Biochemist: The target is the bacterial cytoskeleton protein RodZ, and the binder is a nanobody, numbered sequentially along its chain.

Target sequence: MRHRLRQSPRLSCLPVPLESVLLRLIANGLVMDFSGDCWVQVVDATGKSLVSGIQKSGSRLNLAGKAPFKLTLGAPASVQVQFQGKPVDLSRFVKSNRVARLTVAAQ

Starting nanobody: QLQLVESGGGLVQAGGSLRLSCTASGSVNAMGWFRQGPGKEREFVAVINWSDGSAYYVDSVKGRFTISRDNAKNTLYLQMNSLKSEDTAVYYCAAAAVGGVIIKIYWGKGTRVTVSS

Structure prediction before any mutation:
């Protein structure tokens, strides 16, 4: 049951990977974990497109660029986003069932 | 492909000291030490920002372990003092490196530390 299928017991949250301790030290590190297929675009402060396209379920992006980042996420319920090791709250987009368009900046 | 080569592991008596080294073959942005004890999952020990030297430790090693780096030698160190039997593990060097827009994580092969009572 447990390592069978889908019954991954905590299906709405991905575990924090061990290497996130290192990723936290990358000042402009942006981490995205996909639990479902999701169109994504990330543009950094210089206007550079770091990624654009469909990300498949199970994939992970570890991106570097210059904050702030402009994110477009086609299926925000299917992605967990961390910046500098801290979660980025997408709940307002998930609740409204909308494409997420947001800016992520250092605090 | 970035290579990480650890050294300095060995057998040591409880209360003793060891110094681990890890040399990186290319540019890194952060490095750290992780360990896996017998029958346990790999765990964080200490990490360091490569440019400013800021360091962070798991609570169980604070005051006993010191992470440091030598930028000129591209080498990471872990000074381990007041060693305890629970410090027995394979110690892994790890690095985060930015290549273009991707951050990649690299792992060393590990060096064994055995603390005998």
């Amino acid at each position: 049951m447990r390592h069978r299928l889908r019954q991954s017991p905590r299906l709405s949250c991905l575990p924090v990977p061990l290497e996130s301790v290192l990723l936290r030290l990358i000042a402009n590190g942006l981490v995205m974990d996909f639990s479902g297929d999701c169109w994504v675009q990330v543009v950094d402060a210089t206007g550079k497109s770091l990624v654009s396209g469909i990300q498949k379920s199970g994939s992970r992006l570890n991106l570097a660029g210059k904050a702030p980042f402009k994110l477009t996420l086609g299926a925000p319920a299917s992605v967990q986003v961390q910046f500098q090791g801290k979660p980025v709250d997408l709940s307002r987009f998930v609740k409204s069932n909308r494409v997420a368009r947001l800016t992520v900046a250092a605090q | 492909q970035l290579q990480l080569v650890e050294s300095g592991g060995g057998l040591v008596q409880a209360g003793g000291s060891l110094r681990l080294s890890c040399t990186a073959s290319g540019s890194v942005n952060a490095m750290g030490w992780f360990r896996q004890g017998p029958g346990k999952e790999r765990e964080f020990v200490a990490v360091i920002n490569w440019s400013d030297g800021s360091a962070y430790y798991v609570d169980s090693v604070k005051g006993r372990f010191t992470i440091s780096r030598d930028n000129a030698k591209n080498t990471l160190y872990l000074q381990m003092n007041s060693l305890k039997s629970e410090d027995t593990a394979v110690y892994y060097c790890a690095a985060a490196a930015v290549g273009g827009v991707i951050i990649k994580i690299y792992w060393g092969k590990g060096t064994r530390v055995t603390v005998s009572s």

What is the site like?

Structural biologist: It is largely hydrophobic, combining a helical stretch around target Leu18 to Leu25, the adjoining Ile26, and strand residues including Leu50 and Leu61 to Ala64. All structures and outcomes here are computed predictions, so real binding may differ. Each round edits the best design so far, the reference, and is compared with it.

Biochemist: What happens with G32F and V101I?

Structural biologist: Binder Gly32 grazes target Leu22, while binder Val101 rests on target Lys48 and Leu50 and shares a backbone hydrogen bond with Ala64. The variant is predicted to bind more weakly. It has no reliable pose; either larger side chain might crowd the interface.

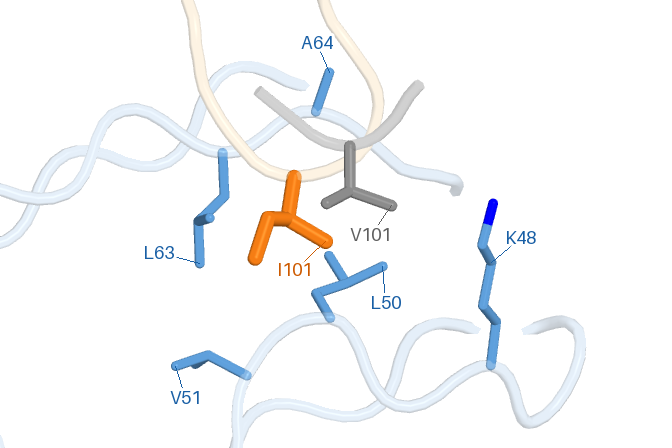
V101I overlaid on the earlier pose near target Lys48, Leu50, Val51, Leu63 and Ala64, with the old side chain gray, the new orange and target residues blue. In every panel, a dashed line is a polar contact in that particular model; the text counts only contacts that most of the models share.

Biochemist: And G32T with V101T?

Structural biologist: Starting from those same contacts, this pair comes out behind in the prediction. Its placement is uncertain. Threonine adds bulk at 32 and polarity at 101, and either could be unwelcome beside leucines.

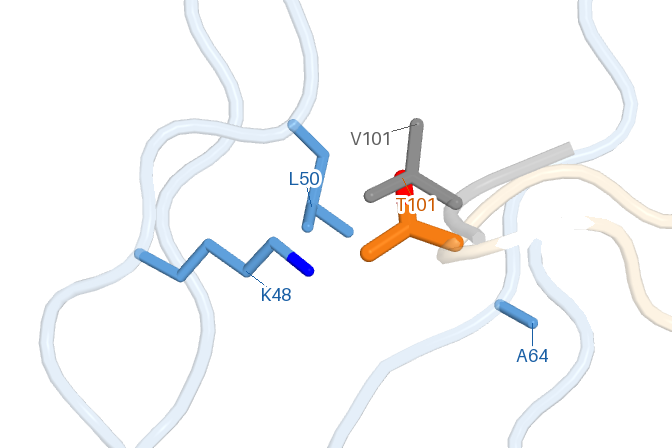
V101T overlaid on the earlier pose, with target Lys48, Leu50 and Ala64.

Biochemist: How about N29P and Y56A?

Structural biologist: Binder Asn29 lies against target Ile26, and binder Tyr56 against target Leu25. Predicted affinity is lower, with no dependable pose. Proline may constrain the loop, or alanine may leave that leucine uncovered.

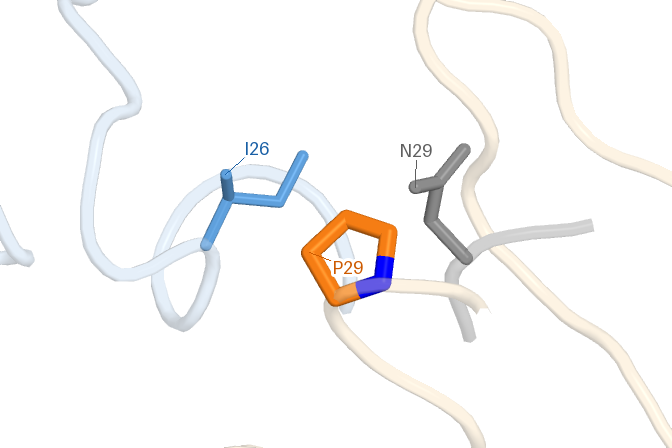
N29P beside target Ile26.

Biochemist: What do I48M and I102M do?

Structural biologist: Both isoleucines are peripheral, with 48 brushing target Leu25 and 102 brushing target Asn62 and Leu63. The pair is predicted to bind more tightly and becomes the reference. Binder Met48 stays marginal, but Met102 settles onto target Leu63. Its flexible reach plausibly helps, though the two edits aren't separated.

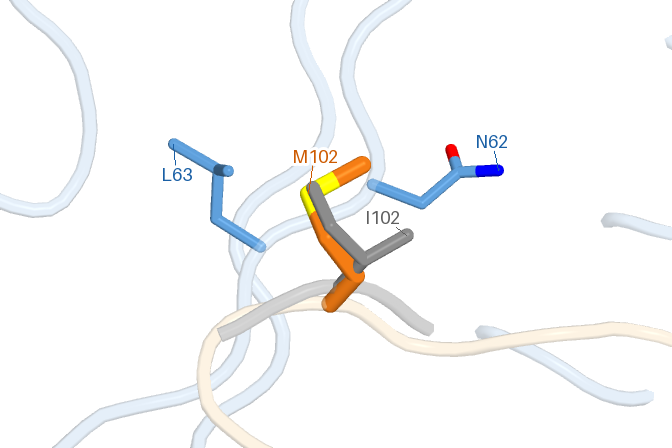
I102M with target Asn62 and Leu63.

Biochemist: Next, V47F with N49Q?

Structural biologist: Binder Val47 nestles among target Val21, Leu22 and Leu25, and binder Asn49 also meets that Leu25. In the prediction, the variant scores far below the reference. It cannot be placed confidently. Perhaps the ring overfills valine's space, or glutamine is too long.

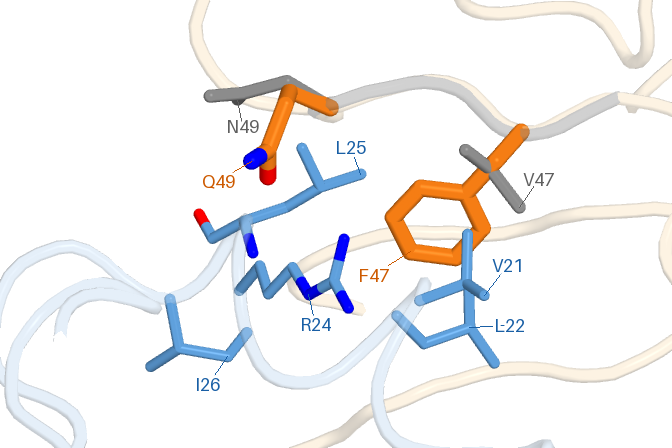
V47F and N49Q overlaid on the earlier pose, with target Val21, Leu22, Arg24, Leu25 and Ile26.

Biochemist: What about D52G and V98I?

Structural biologist: Binder Asp52 has no lasting target contact, while Val98 sits against target Ala64. Predicted affinity is higher, so both edits carry forward. Binder Gly52 remains unengaged, and Ile98 still meets the alanine. The larger hydrophobic side chain may fill that edge better, but the glycine could also contribute.

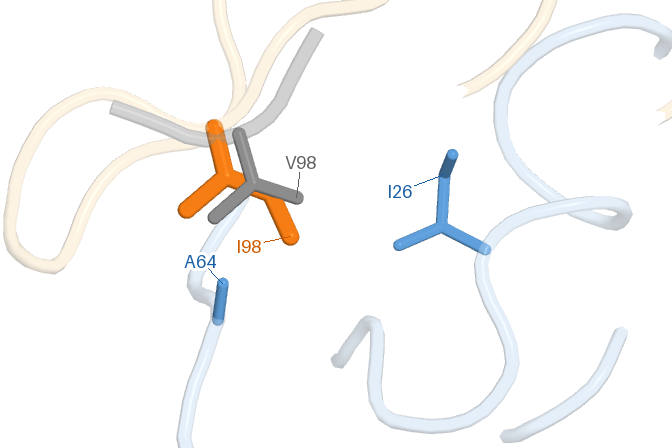
V98I near target Ile26 and Ala64.

Biochemist: And G99E alone?

Structural biologist: Binder Gly99 makes no persistent contact with the target. The edit comes out ahead in the prediction and is kept. Glutamate finds no steady partner either, so the contacts don't explain the gain.

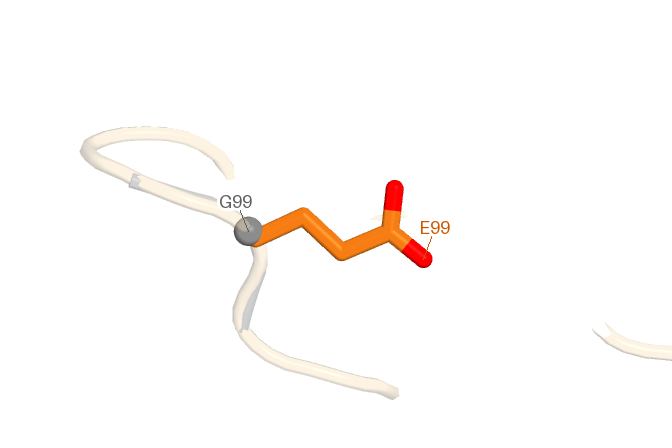
G99E, with no target residue close enough to draw.

Biochemist: How do N29M and A94Y fare?

Structural biologist: Binder Asn29 now only skims target Ile26, as binder Ala94 does target Leu22. The variant is predicted to bind much worse and lacks a trustworthy pose. Tyrosine may not fit in alanine's space, although methionine could share the blame.

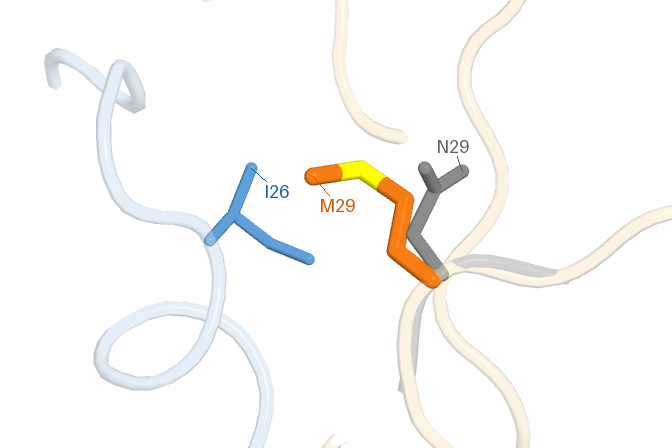
N29M overlaid on the earlier pose, beside target Ile26.

Biochemist: What does G32Y do by itself?

Structural biologist: The glycine lightly touches target Leu22. With tyrosine, predicted affinity is far lower, and no convincing pose emerges. This isolates position 32: having no side chain there probably leaves room for the target helix, which also fits the phenylalanine and threonine rounds.

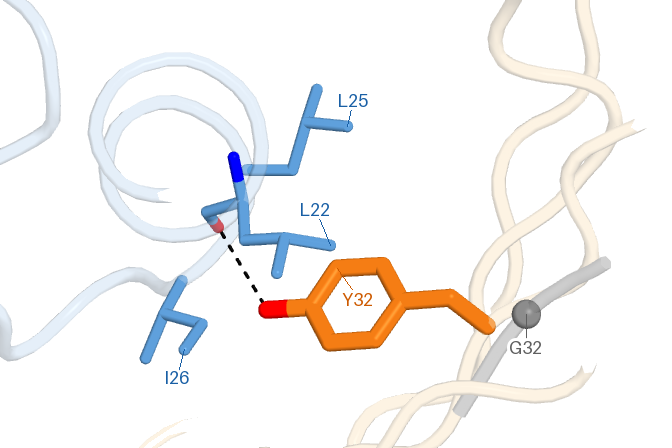
G32Y with target Leu22, Leu25 and Ile26.

Biochemist: Then N29D with A96E?

Structural biologist: Both binder residues meet target Ile26, Asn29 faintly and Ala96 more fully. The pair comes out far behind in the prediction, with its placement unresolved. Burying a carboxylate against isoleucine would cost hydration without supplying a partner, which might count against either edit.

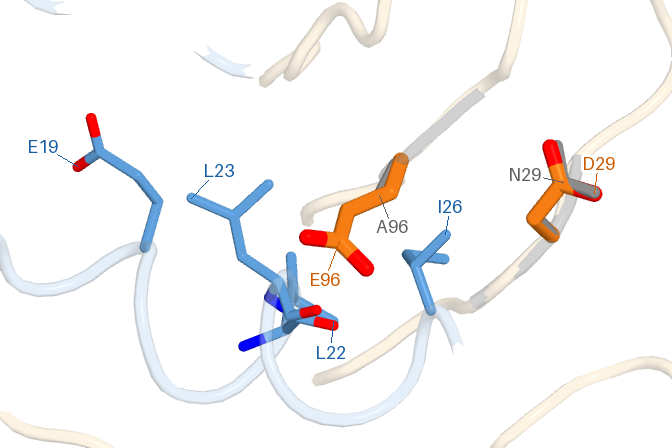
A96E and N29D overlaid on the earlier pose, with target Glu19, Leu22, Leu23 and Ile26.

Biochemist: What follows from I98V and M102G?

Structural biologist: In this reference, binder Ile98 contacts target Ile26 and Ala64, and binder Met102 covers target Leu63. The variant is predicted to bind much more weakly. Valine keeps only the alanine contact, and glycine merely brushes target Asn62, Leu63 and Ala64. Lost hydrophobic packing is the likely cause, perhaps along with a floppier loop.

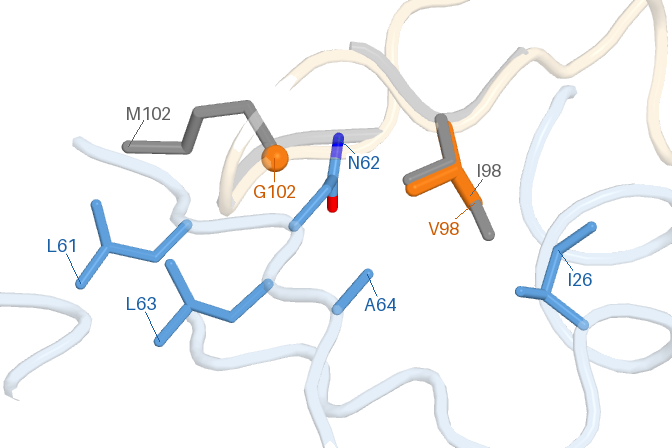
M102G and I98V with target Ile26 and Leu61 through Ala64.

Biochemist: And I98P with I105V?

Structural biologist: Binder Ile98 has those same partners, and Ile105 leans on target Glu19 and Leu23. Predicted affinity is much lower. Proline retains only target Ala64, and binder Val101 loses target Lys48, although Val105 keeps its partners and binder Trp107 gains a hydrogen bond to target Glu19. Proline may distort the loop, and the shorter valine may also matter.

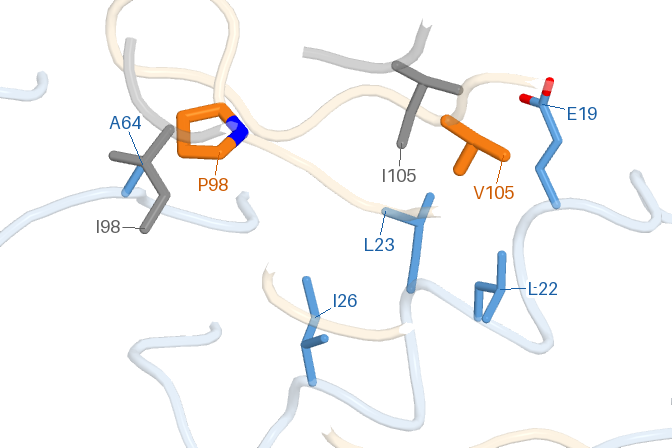
I105V and I98P with target Glu19, Leu22, Leu23, Ile26 and Ala64.

Biochemist: What about I103R?

Structural biologist: Binder Ile103 bridges helix and strand, touching target Leu23, Ile26, Asn62, Leu63 and Ala64, with a backbone-to-backbone hydrogen bond to Asn62. Arginine scores far below the reference in the prediction. No reliable pose remains, presumably because a long, charged side chain suits this greasy groove poorly.

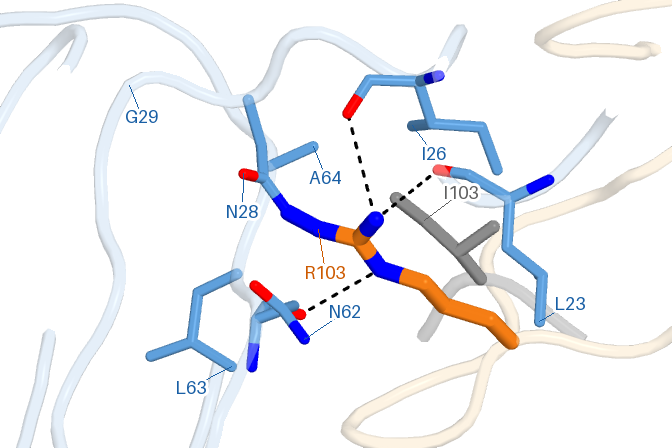
I103R among target Leu23, Ile26, Asn62, Leu63 and Ala64.

Biochemist: How does N49Y compare?

Structural biologist: Binder Asn49 hydrogen-bonds to the backbone of target Leu25. The edit is predicted to bind far worse. Tyrosine lies against that leucine but loses the bond, suggesting that packing cannot replace a short, well-placed amide.

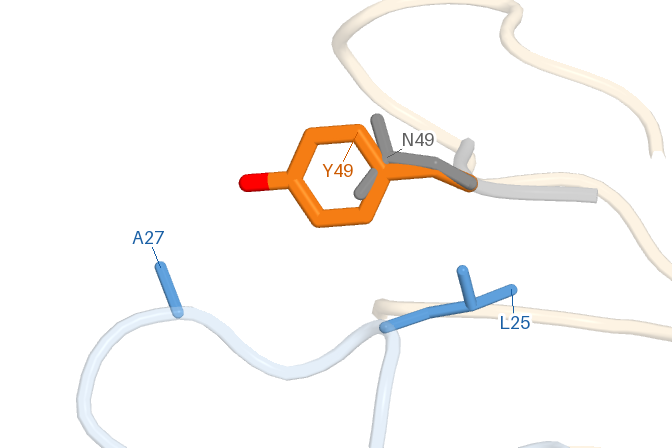
N49Y near target Leu25 and Ala27.

Biochemist: And G32D together with N49G?

Structural biologist: Binder Gly32 skims target Leu22, and binder Asn49 makes the bond just described. This variant comes out well behind in the prediction and has no settled pose. Aspartate could force charge against leucine, while glycine removes the bonding amide; both may hurt.

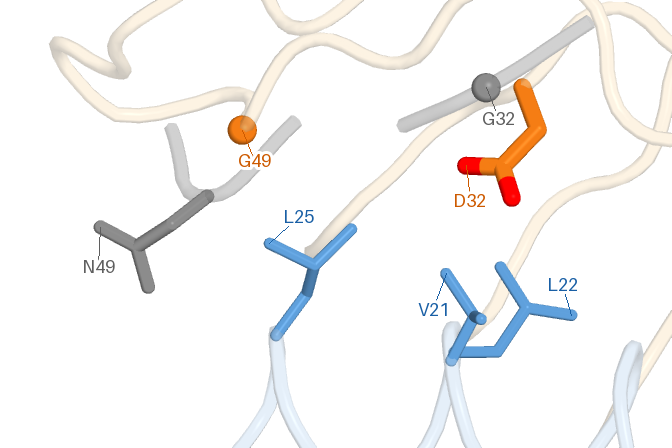
G32D and N49G with target Val21, Leu22 and Leu25.

Biochemist: What happens with G32M and V47Y?

Structural biologist: Both binder positions face target Leu22, Gly32 only glancingly, and Val47 also contacts target Val21 and Leu25. Predicted affinity is far lower. The pose is uncertain, but either added bulk might hold the helix away.

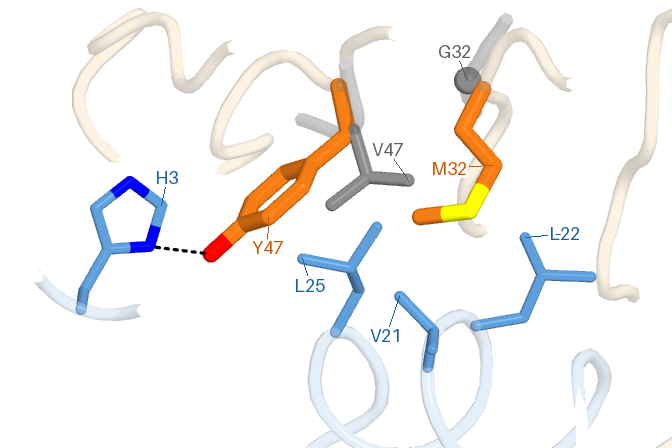
V47Y and G32M with target His3, Val21, Leu22 and Leu25.

Biochemist: How about S51E and G52D?

Structural biologist: Neither binder Ser51 nor Gly52 steadily touches the target. The pair is predicted to bind better and becomes the reference. The new residues are equally unengaged, leaving the gain unexplained. Position 52 is aspartate again, and since both directions accompany gains, neither residue is clearly preferred.

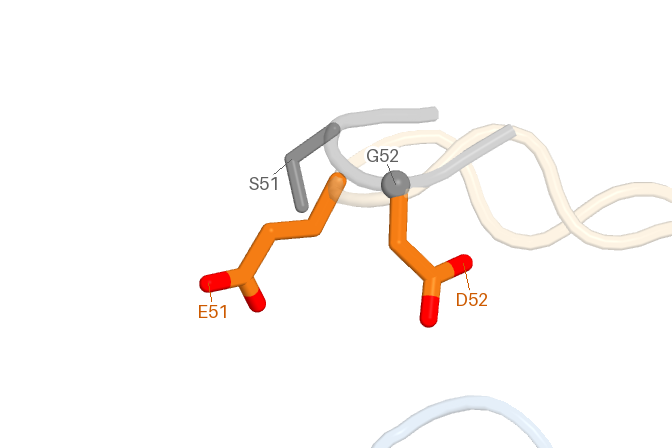
S51E and G52D, with no target residue near enough to show.

Biochemist: What do V47Y and A95F give?

Structural biologist: Binder Val47 sits against target Val21, Leu22 and Leu25, while binder Ala95 just reaches that Leu22. The variant is predicted to bind far more weakly, without a credible pose. Crowding would fit every aromatic tried at 47, though each comes with a second edit.

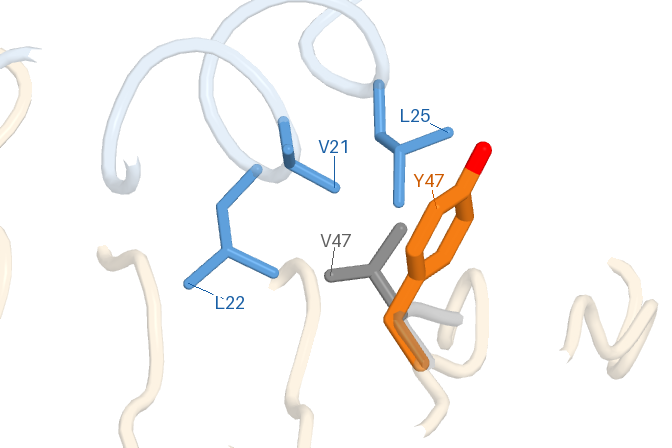
V47Y beside target Val21, Leu22 and Leu25.

Biochemist: And M102I with I105V?

Structural biologist: Binder Met102 now spans target Leu61 and Leu63, and binder Ile105 meets target Glu19 and Leu23. The pair comes out behind in the prediction. Ile102 only grazes target Asn62, Leu63 and Ala64, while Val105 keeps its partners. Binder Trp107 gains packing and a hydrogen bond with target Glu19, but binder Ala96 loses target Ile26. Losing methionine's reach may matter, though neither edit is isolated.

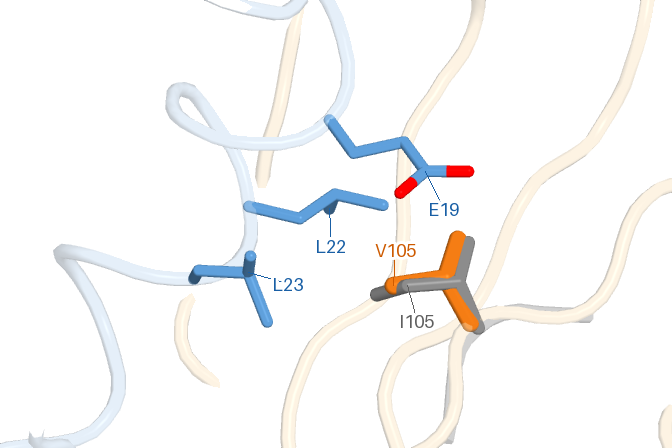
I105V with target Glu19, Leu22 and Leu23.

Biochemist: Which design is best overall?

Structural biologist: The one carrying I48M, S51E, V98I, G99E and I102M. It is predicted to bind far more tightly than the start, with moderate confidence in its interface.

Its sequence: QLQLVESGGGLVQAGGSLRLSCTASGSVNAMGWFRQGPGKEREFVAVMNWEDGSAYYVDSVKGRFTISRDNAKNTLYLQMNSLKSEDTAVYYCAAAAIEGVMIKIYWGKGTRVTVSS

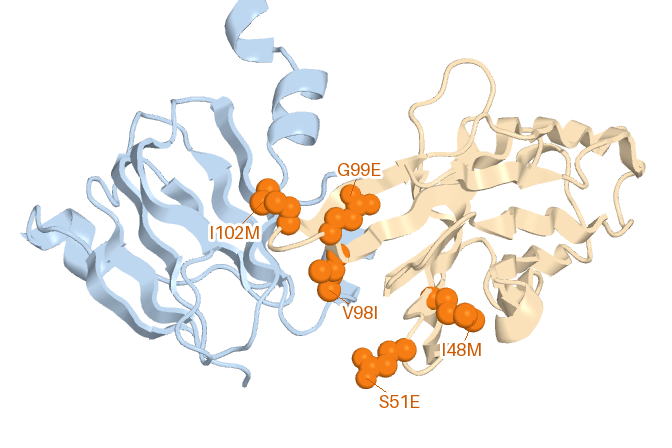
The final complex, with the target pale blue, the binder pale orange and side chains differing from the start as orange spheres.

Biochemist: So what does this target want from a binder?

Structural biologist: The predictions favor a close hydrophobic fit around the helix. Binder Ala30, Phe34, Arg42, Phe44, Val47, Tyr56 and Trp107 cover target Leu18, Val21, Leu22 and Leu25, though several of these are never varied. Glycine at binder 32 appears to leave necessary room, compact valine suits 47, and asparagine at 49 supplies a hydrogen bond to the target backbone.

In the binder's long loop, they favor hydrophobic Ile103 between helix and strand, with its backbone and that of Val101 bonded to target Asn62 and Ala64 respectively. Binder Ala96, Ile98, Met102 and Ile105 complete the nonpolar packing, though their support comes from paired edits.

They disfavor bulk at 32, arginine at 103 and tyrosine at 49. Less certainly, they argue against aromatics at 47, 94 or 95, acids beside target Ile26, and shorter side chains at 98 or 102. The added glutamates they accept, at binder 51 and 99, lie outside the steady contacts.